Mutating a nanobody against an integration host factor-like domain

The target is the integration host factor-like helix-two turn-helix domain-containing protein from an Acidimicrobiales bacterium.

Target sequence: MQTSGEREAAYAHIAAVRSSWAGYKQRVIDGDLSYDEIFVIADEDPVLATMKLLPLIESIPEVGKVRSRRALEGCGIGEAVTVADVKGHDRAALRSALELGSE

Starting nanobody, numbered sequentially along the chain: QVQLVESGGGLVQPRGSLRLSCAASGFTVRRYLVSWYRQAPGKEREMVSTIAGIIDITNYSDSVKGRFTISRDNAKNTVYLHMNSLKPEDTAVYYCNAYLPGGNPWGQGTQVTVSS

Co-folded model of the target and the binder:
């Protein structure tokens, strides 16, 4: 049986992680975190690694929600995958399917 | 052995400043979410600020935004909370916490008291 303090700390911890994920998403919206950088950083950053990929790629300024979902479907990648779930060859295929330029 | 040790608390006058330190051992603060929480007497522990990831994604509760700054020194494996414009309502025990694969360790806390 958890104490009230332990339960509340667990809820607050979940909120802290979600706030951090919102921060990553905002960096993508602002153009401060590119598609390629997401994967490079996530290889060393467990917080980003566990974030769902779809919110990030749909936040890329030239992409949006429709292109993101079509690209995932075309690559056979589920909409619920985390950044860490997408490995090297799928990263390249998804980049192409999103119609991203050189960067 | 994972350990977090808070320090830097003390007695301070209103509108004063303090810097709290959270020294970590057994893991690197560079890669993980580290947070400051506080607990005032008779109140529940509340999140104050978080810092996450290798690109320093930071967040603050509404009650401390603009007054507190969280930062990280990876060489010293330490997370700081820079507290400015302190108010009596900031009086609490301040704890740091880490989100790790093996658990969520807490420090023992450091008391901050803002006198009237």
């Amino acid at each position: 049986m958890q104490t009230s303090g332990e339960r509340e700390a667990a809820y607050a911890h979940i909120a802290a992680v979600r706030s951090s994920w919102a921060g990553y998403k905002q960096r993508v919206i602002d153009g401060d975190l590119s598609y390629d950088e997401i994967f490079v950083i996530a290889d060393e950053d467990p917080v980003l690694a566990t974030m769902k990929l779809l919110p990030l790629i749909e936040s890329i300024p030239e992409v949006g929600k429709v292109r993101s979902r079509r690209a995932l479907e075309g690559c056979g990648i589920g909409e619920a995958v985390t950044v860490a779930d997408v490995k090297g060859h799928d990263r390249a295929a998804l980049r192409s399917a999103l119609e991203l330029g050189s960067e | 052995q994972v350990q977090l040790v808070e320090s830097g608390g003390g007695l301070v006058q209103p509108r004063g400043s303090l810097r709290l330190s959270c020294a970590a051992s057994g893991f690197t603060v560079r890669r993980y979410l580290v947070s400051w929480y506080r607990q005032a007497p008779g109140k529940e522990r509340e999140m104050v600020s978080t810092i996450a990831g290798i690109i320093d994604i930071t967040n603050y509760s509404d009650s401390v935004k603009g007054r507190f700054t969280i930062s990280r020194d990876n060489a010293k494996n330490t997370v700081y909370l820079h507290m400015n414009s302190l108010k009596p309502e900031d009086t609490a025990v301040y704890y740091c916490n880490a989100y790790l694969p093996g658990g969520n360790p807490w420090g023992q806390g450091t008391q901050v008291t803002v006198s009237s």

All structures and binding effects described here are computed, not measured.

The first variant carries I54V in the binder's CDR2, where Ile54 rests against target Ile41 and makes a backbone hydrogen bond to target Asp45. It is level with the starting design by the score, so that design remains the reference. Valine keeps both interactions and also meets target Glu44, suggesting that the lost carbon is dispensable.

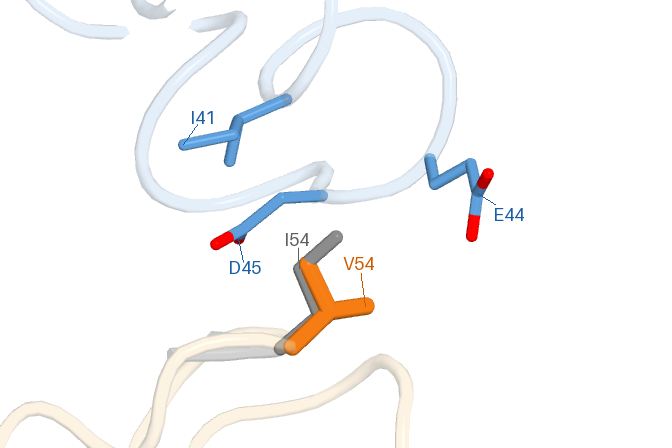
I54V beside target Ile41, Glu44 and Asp45, with the old side chain gray, the new one orange and target residues blue. These views use one predicted model apiece and draw its polar contacts as dashes; the text counts only contacts that most of the models share.

I57T alters a CDR2 isoleucine lying along the target helix at Ser20, Gly23, Tyr24 and Arg27. The mutation is predicted to weaken binding and is dropped. The variant cannot be placed reliably; with the loop as it stands, a smaller, more polar residue may give up needed packing.

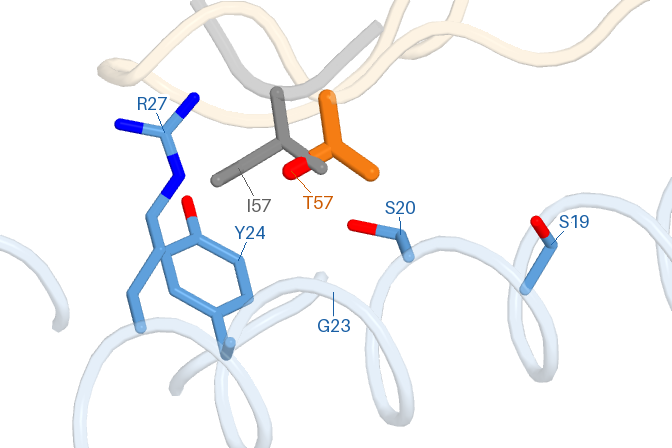
I57T with target Ser19, Ser20, Gly23, Tyr24 and Arg27.

I55L and D56P come together in CDR2. Ile55 sits against target Tyr24 and Ile41, while Asp56 only grazes target Arg27. This variant is superior by the score and becomes the reference. Leucine retains the hydrophobic contacts, and the Pro56 backbone hydrogen-bonds to Arg27. Proline may steady the loop, though neither mutation can be credited alone.

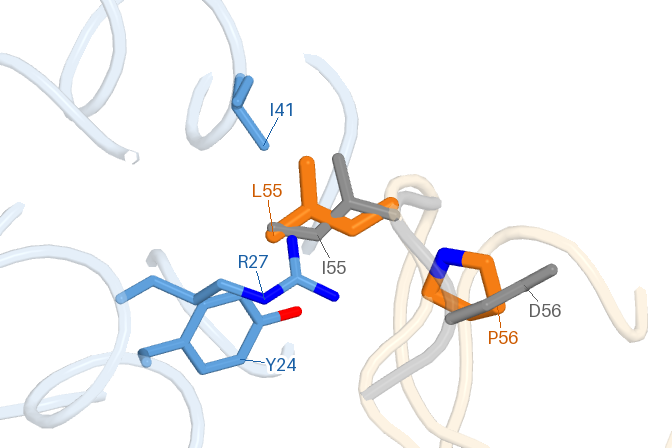
I55L and D56P with target Tyr24, Arg27 and Ile41.

The next variant combines R31Y in CDR1 with N104D in CDR3. Arg31 hydrogen-bonds to the backbone of target Glu44 and leans on target Pro46, and Asn104 touches target His13. Predicted binding is much weaker, and the pair is discarded. No dependable pose emerges. Removing a positive charge and adding a negative one plausibly suits this acidic surface poorly.

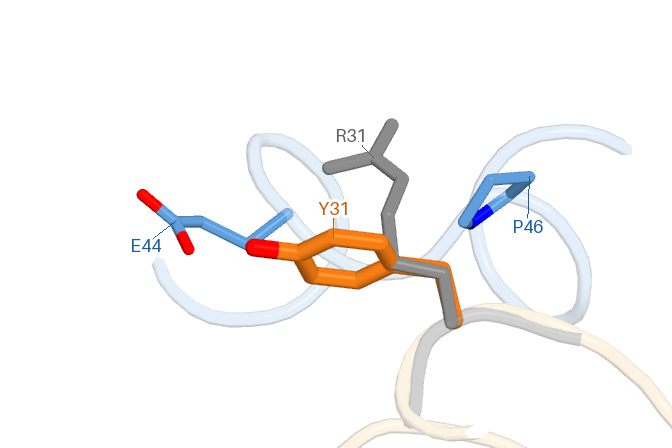
R31Y, laid onto the reference pose, with target Glu44 and Pro46.

I57V and N59K both lie in CDR2. Ile57 still covers target Ser20, Gly23, Tyr24 and Arg27, and Asn59 rests on target Ser19, hydrogen-bonding to its backbone. The variant is far inferior by the score and is set aside. Its placement is uncertain, so lost packing at 57 and a poorly fitting lysine at 59 are both only possibilities.

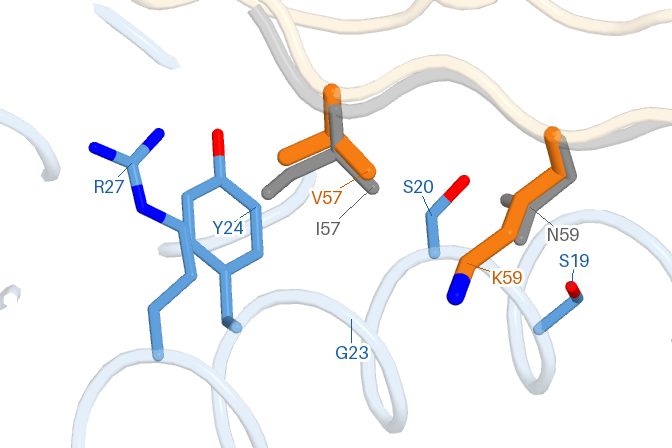
I57V and N59K with target Ser19, Ser20, Gly23, Tyr24 and Arg27.

Y99F removes the hydroxyl from a CDR3 ring that touches target Val17. Predicted binding is essentially unchanged, and the reference keeps tyrosine. Phenylalanine contacts both Val17 and target His13, while binder Asn97 and Trp106 lose their contact with that histidine. The hydroxyl appears to contribute little.

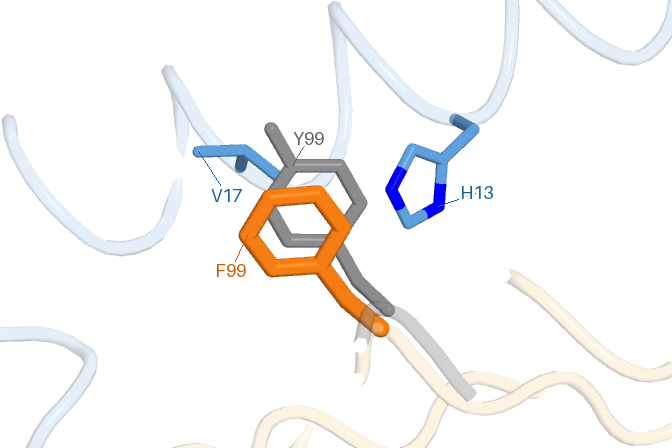
Y99F with target His13 and Val17.

In CDR1, Y32D replaces a tyrosine lying against target Pro46. By the score the variant is inferior, so Tyr32 stays. Aspartate scarcely reaches the proline. Aromatic rings make good partners for proline, whereas a short carboxylate offers little nonpolar surface and may be unwelcome near the target's acidic residues.

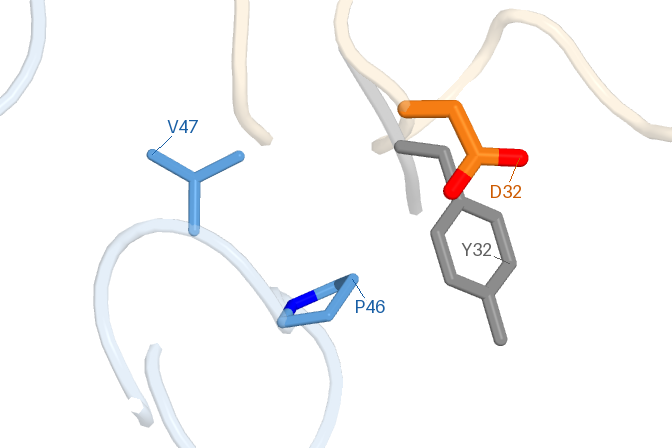
Y32D with target Pro46 and Val47.

R31M changes only the arginine that bonds to the backbone of target Glu44 and touches target Pro46. It is predicted to weaken binding and is not kept. The binder's position becomes uncertain. Methionine is long and flexible too, but lacks the charge and hydrogen-bond donors, which are probably what this site uses.

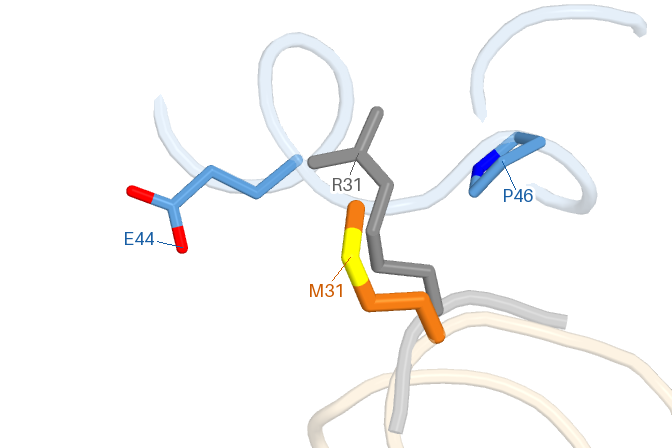
R31M with target Glu44 and Pro46.

L33I in CDR1 is paired with I54V. Leu33 contacts target Ala16 and Val17, while Ile54 now lies against target Ile41, Glu44 and Asp45, with its backbone bond to Asp45. Together the mutations are predicted to strengthen binding, and both enter the reference. Val54 preserves those interactions and Ile33 additionally reaches target Val47, although binder Tyr32, Ala52 and Trp106 lose contacts with target Pro46, Val47 and His13, respectively. The earlier neutral result for I54V hints that isoleucine's fit among these nonpolar residues matters, but L33I is not tested alone.

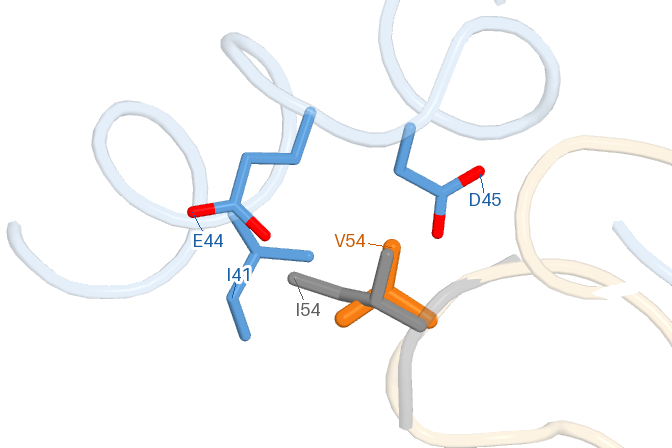
I54V with target Ile41, Glu44 and Asp45.

T50A and P56S affect CDR2, where Thr50 brushes target Ala16 and the Pro56 backbone bonds to target Arg27. The variant is inferior by the score and goes no further. Ala50 makes no lasting contact, and Ser56 is only marginally in touch with Arg27, which bonds to the binder's Leu55 backbone instead. Binder Tyr32 regains target Pro46, but the binder's framework Glu44 comes near the like-charged target Glu8. A looser loop or that repulsion could be responsible.

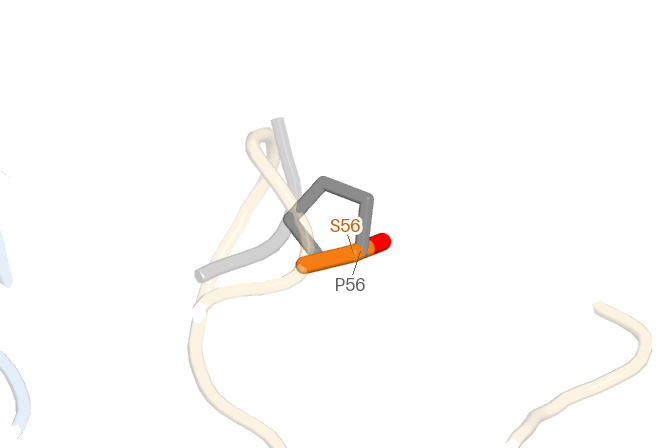
P56S, with no target residue close enough to be drawn.

G53R puts a long, charged side chain on a CDR2 glycine in light contact with target Tyr24, Asp45 and Val47. Binding is predicted to weaken sharply, and glycine is retained. No convincing arrangement is found. Although acidic target residues lie nearby, there is probably too little room for arginine.

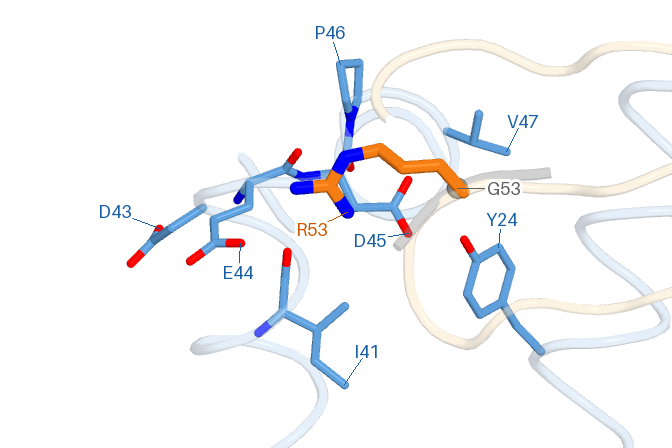
G53R, laid onto the reference pose, with target Tyr24, Ile41 and the stretch from Asp43 to Val47.

R31Y is next combined with N59E. Arg31 has its hydrogen bond to the target Glu44 backbone and its contact with target Pro46, and Asn59 rests on target Ser19. The result is far inferior by the score, leaving the reference as it is. The pose is unreliable. As with R31Y and N104D, the binder loses the arginine and gains an acid, and the two effects cannot be separated.

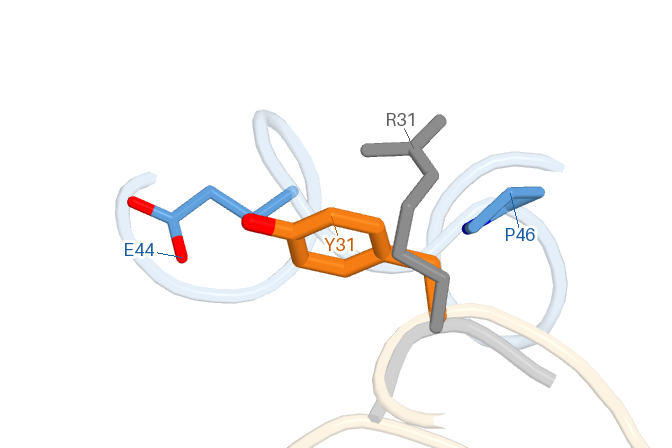
R31Y with target Glu44 and Pro46.

A52D and L55E introduce carboxylates into CDR2. Ala52 just meets target Ser20 and Tyr24, while Leu55 nestles against target Tyr24, Arg27 and Ile41. The pair is predicted to weaken binding greatly and is rejected. The complex has no well-defined pose. Burying charges against a largely hydrophobic patch is likely to be costly, even with Arg27 at hand.

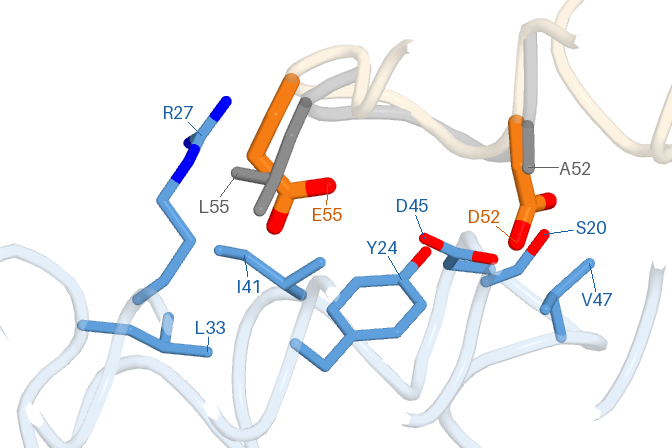
A52D and L55E, laid onto the reference pose, with target Ser20, Tyr24, Arg27, Leu33, Ile41, Asp45 and Val47.

I57T is now made in the current reference, where Ile57 still spans target Ser20, Gly23, Tyr24 and Arg27. The variant is far superior by the score and takes over as the reference. Threonine sits against target Ser19 and Ser20, a polar setting that may suit its hydroxyl. Elsewhere, binder Arg31 and Tyr32 gain packing with target Glu44 and Pro46, binder Tyr37 shifts from target Ala12 to Ala9, and binder Asn59 loses its packing with Ser19. The same mutation was unfavorable in the starting design, so the intervening changes at 33 and 54 to 56 presumably let the binder settle differently.

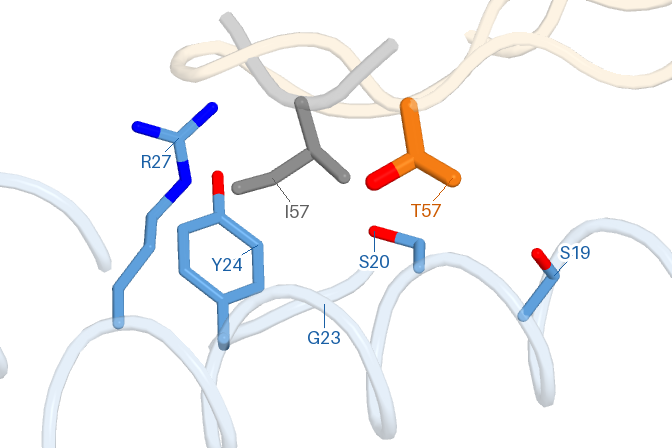
I57T with target Ser19, Ser20, Gly23, Tyr24 and Arg27.

T57V swaps that hydroxyl for a methyl group, next to target Ser19 and Ser20. Predicted binding weakens, so threonine stays. Valine touches the same serines, and the contacts therefore do not explain the difference. Since the shapes are nearly identical, polarity seems to matter in this version of the loop.

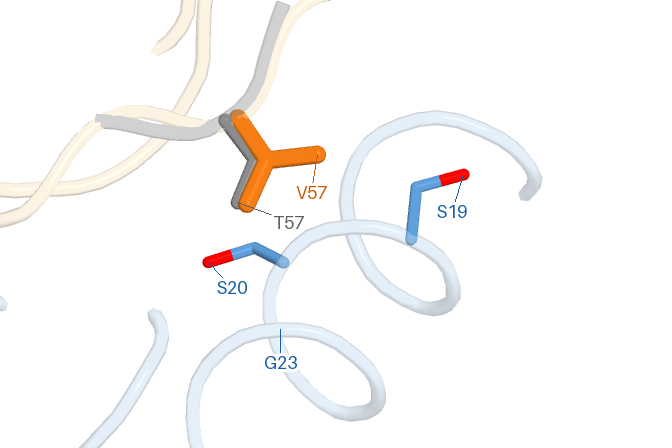
T57V with target Ser19, Ser20 and Gly23.

R30P in CDR1 accompanies N59A in CDR2. Arg30 forms a salt bridge with target Glu44, and Asn59 hydrogen-bonds to target Ser19. This combination is inferior by the score and is not carried forward. Neither new residue keeps a persistent contact with the target, and either lost polar interaction could account for the decline.

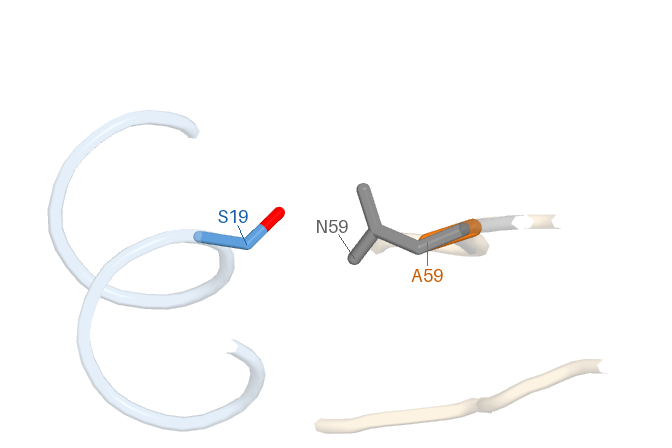
N59A with target Ser19.

G53A adds just a methyl group where the binder's glycine skims target Ser20, Tyr24 and Asp45. It is predicted to weaken binding substantially, and the reference is unchanged. Alanine presses against target Tyr24 and Val47, yet the added contact brings no benefit. The site may be too tight for any side chain, or the loop may need a backbone conformation that favors glycine.

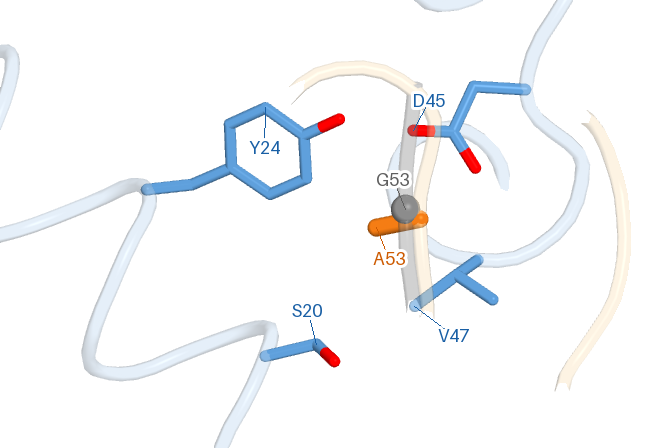
G53A with target Ser20, Tyr24, Asp45 and Val47.

S35R and G53Y enlarge two small residues. Ser35 in CDR1 has no regular target partner, and Gly53 lies lightly against target Ser20, Tyr24 and Asp45. By the score this variant is far inferior, and it is discarded. It cannot be positioned with confidence. Crowding at 53 would fit the arginine and alanine results, although S35R may also contribute.

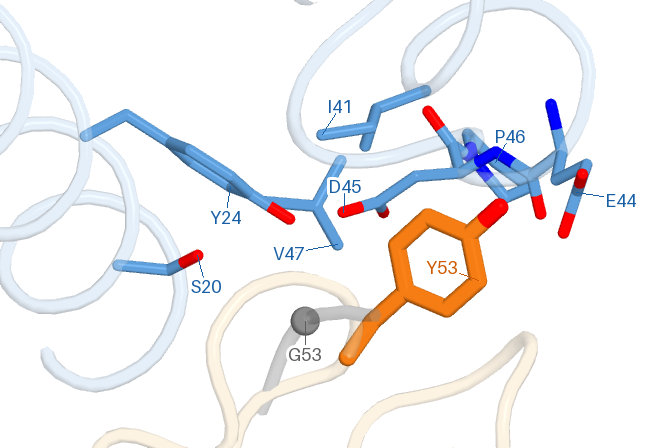
G53Y, laid onto the reference pose, with target Ser20, Tyr24, Ile41 and Glu44 through Val47.

The best design is the reference carrying L33I, I54V, I55L, D56P and I57T. It is far superior to the start by the score, and its interface is predicted with confidence.

Final sequence: QVQLVESGGGLVQPRGSLRLSCAASGFTVRRYIVSWYRQAPGKEREMVSTIAGVLPTTNYSDSVKGRFTISRDNAKNTVYLHMNSLKPEDTAVYYCNAYLPGGNPWGQGTQVTVSS

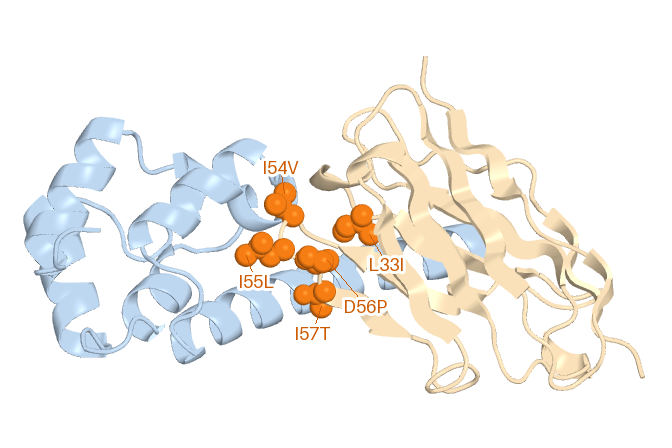
The final complex, with the target pale blue, the binder pale orange and side chains that differ from the start as orange spheres.

For this target, the predictions favor a close-fitting CDR2 with glycine at 53 and aliphatic residues at 54 and 55 against target Tyr24 and Ile41. Backbone hydrogen bonds from binder Val54, Leu55 and Pro56 collectively engage target Tyr24, Asp45 and Arg27. Small polar residues, binder Thr57 and Asn59, suit target Ser19 and Ser20, though threonine is favored only with the other retained mutations in place.

In CDR1, they favor arginines at 30 and 31 facing target Glu44, an aromatic ring at 32 on target Pro46, and isoleucine at 33 among target Ala16, Val17 and Val47. In CDR3, tyrosine or phenylalanine serves at 99 near target His13. The changes to avoid are a side chain at 53, loss of Arg31 and, on evidence mostly from paired mutations, new acidic residues at the interface.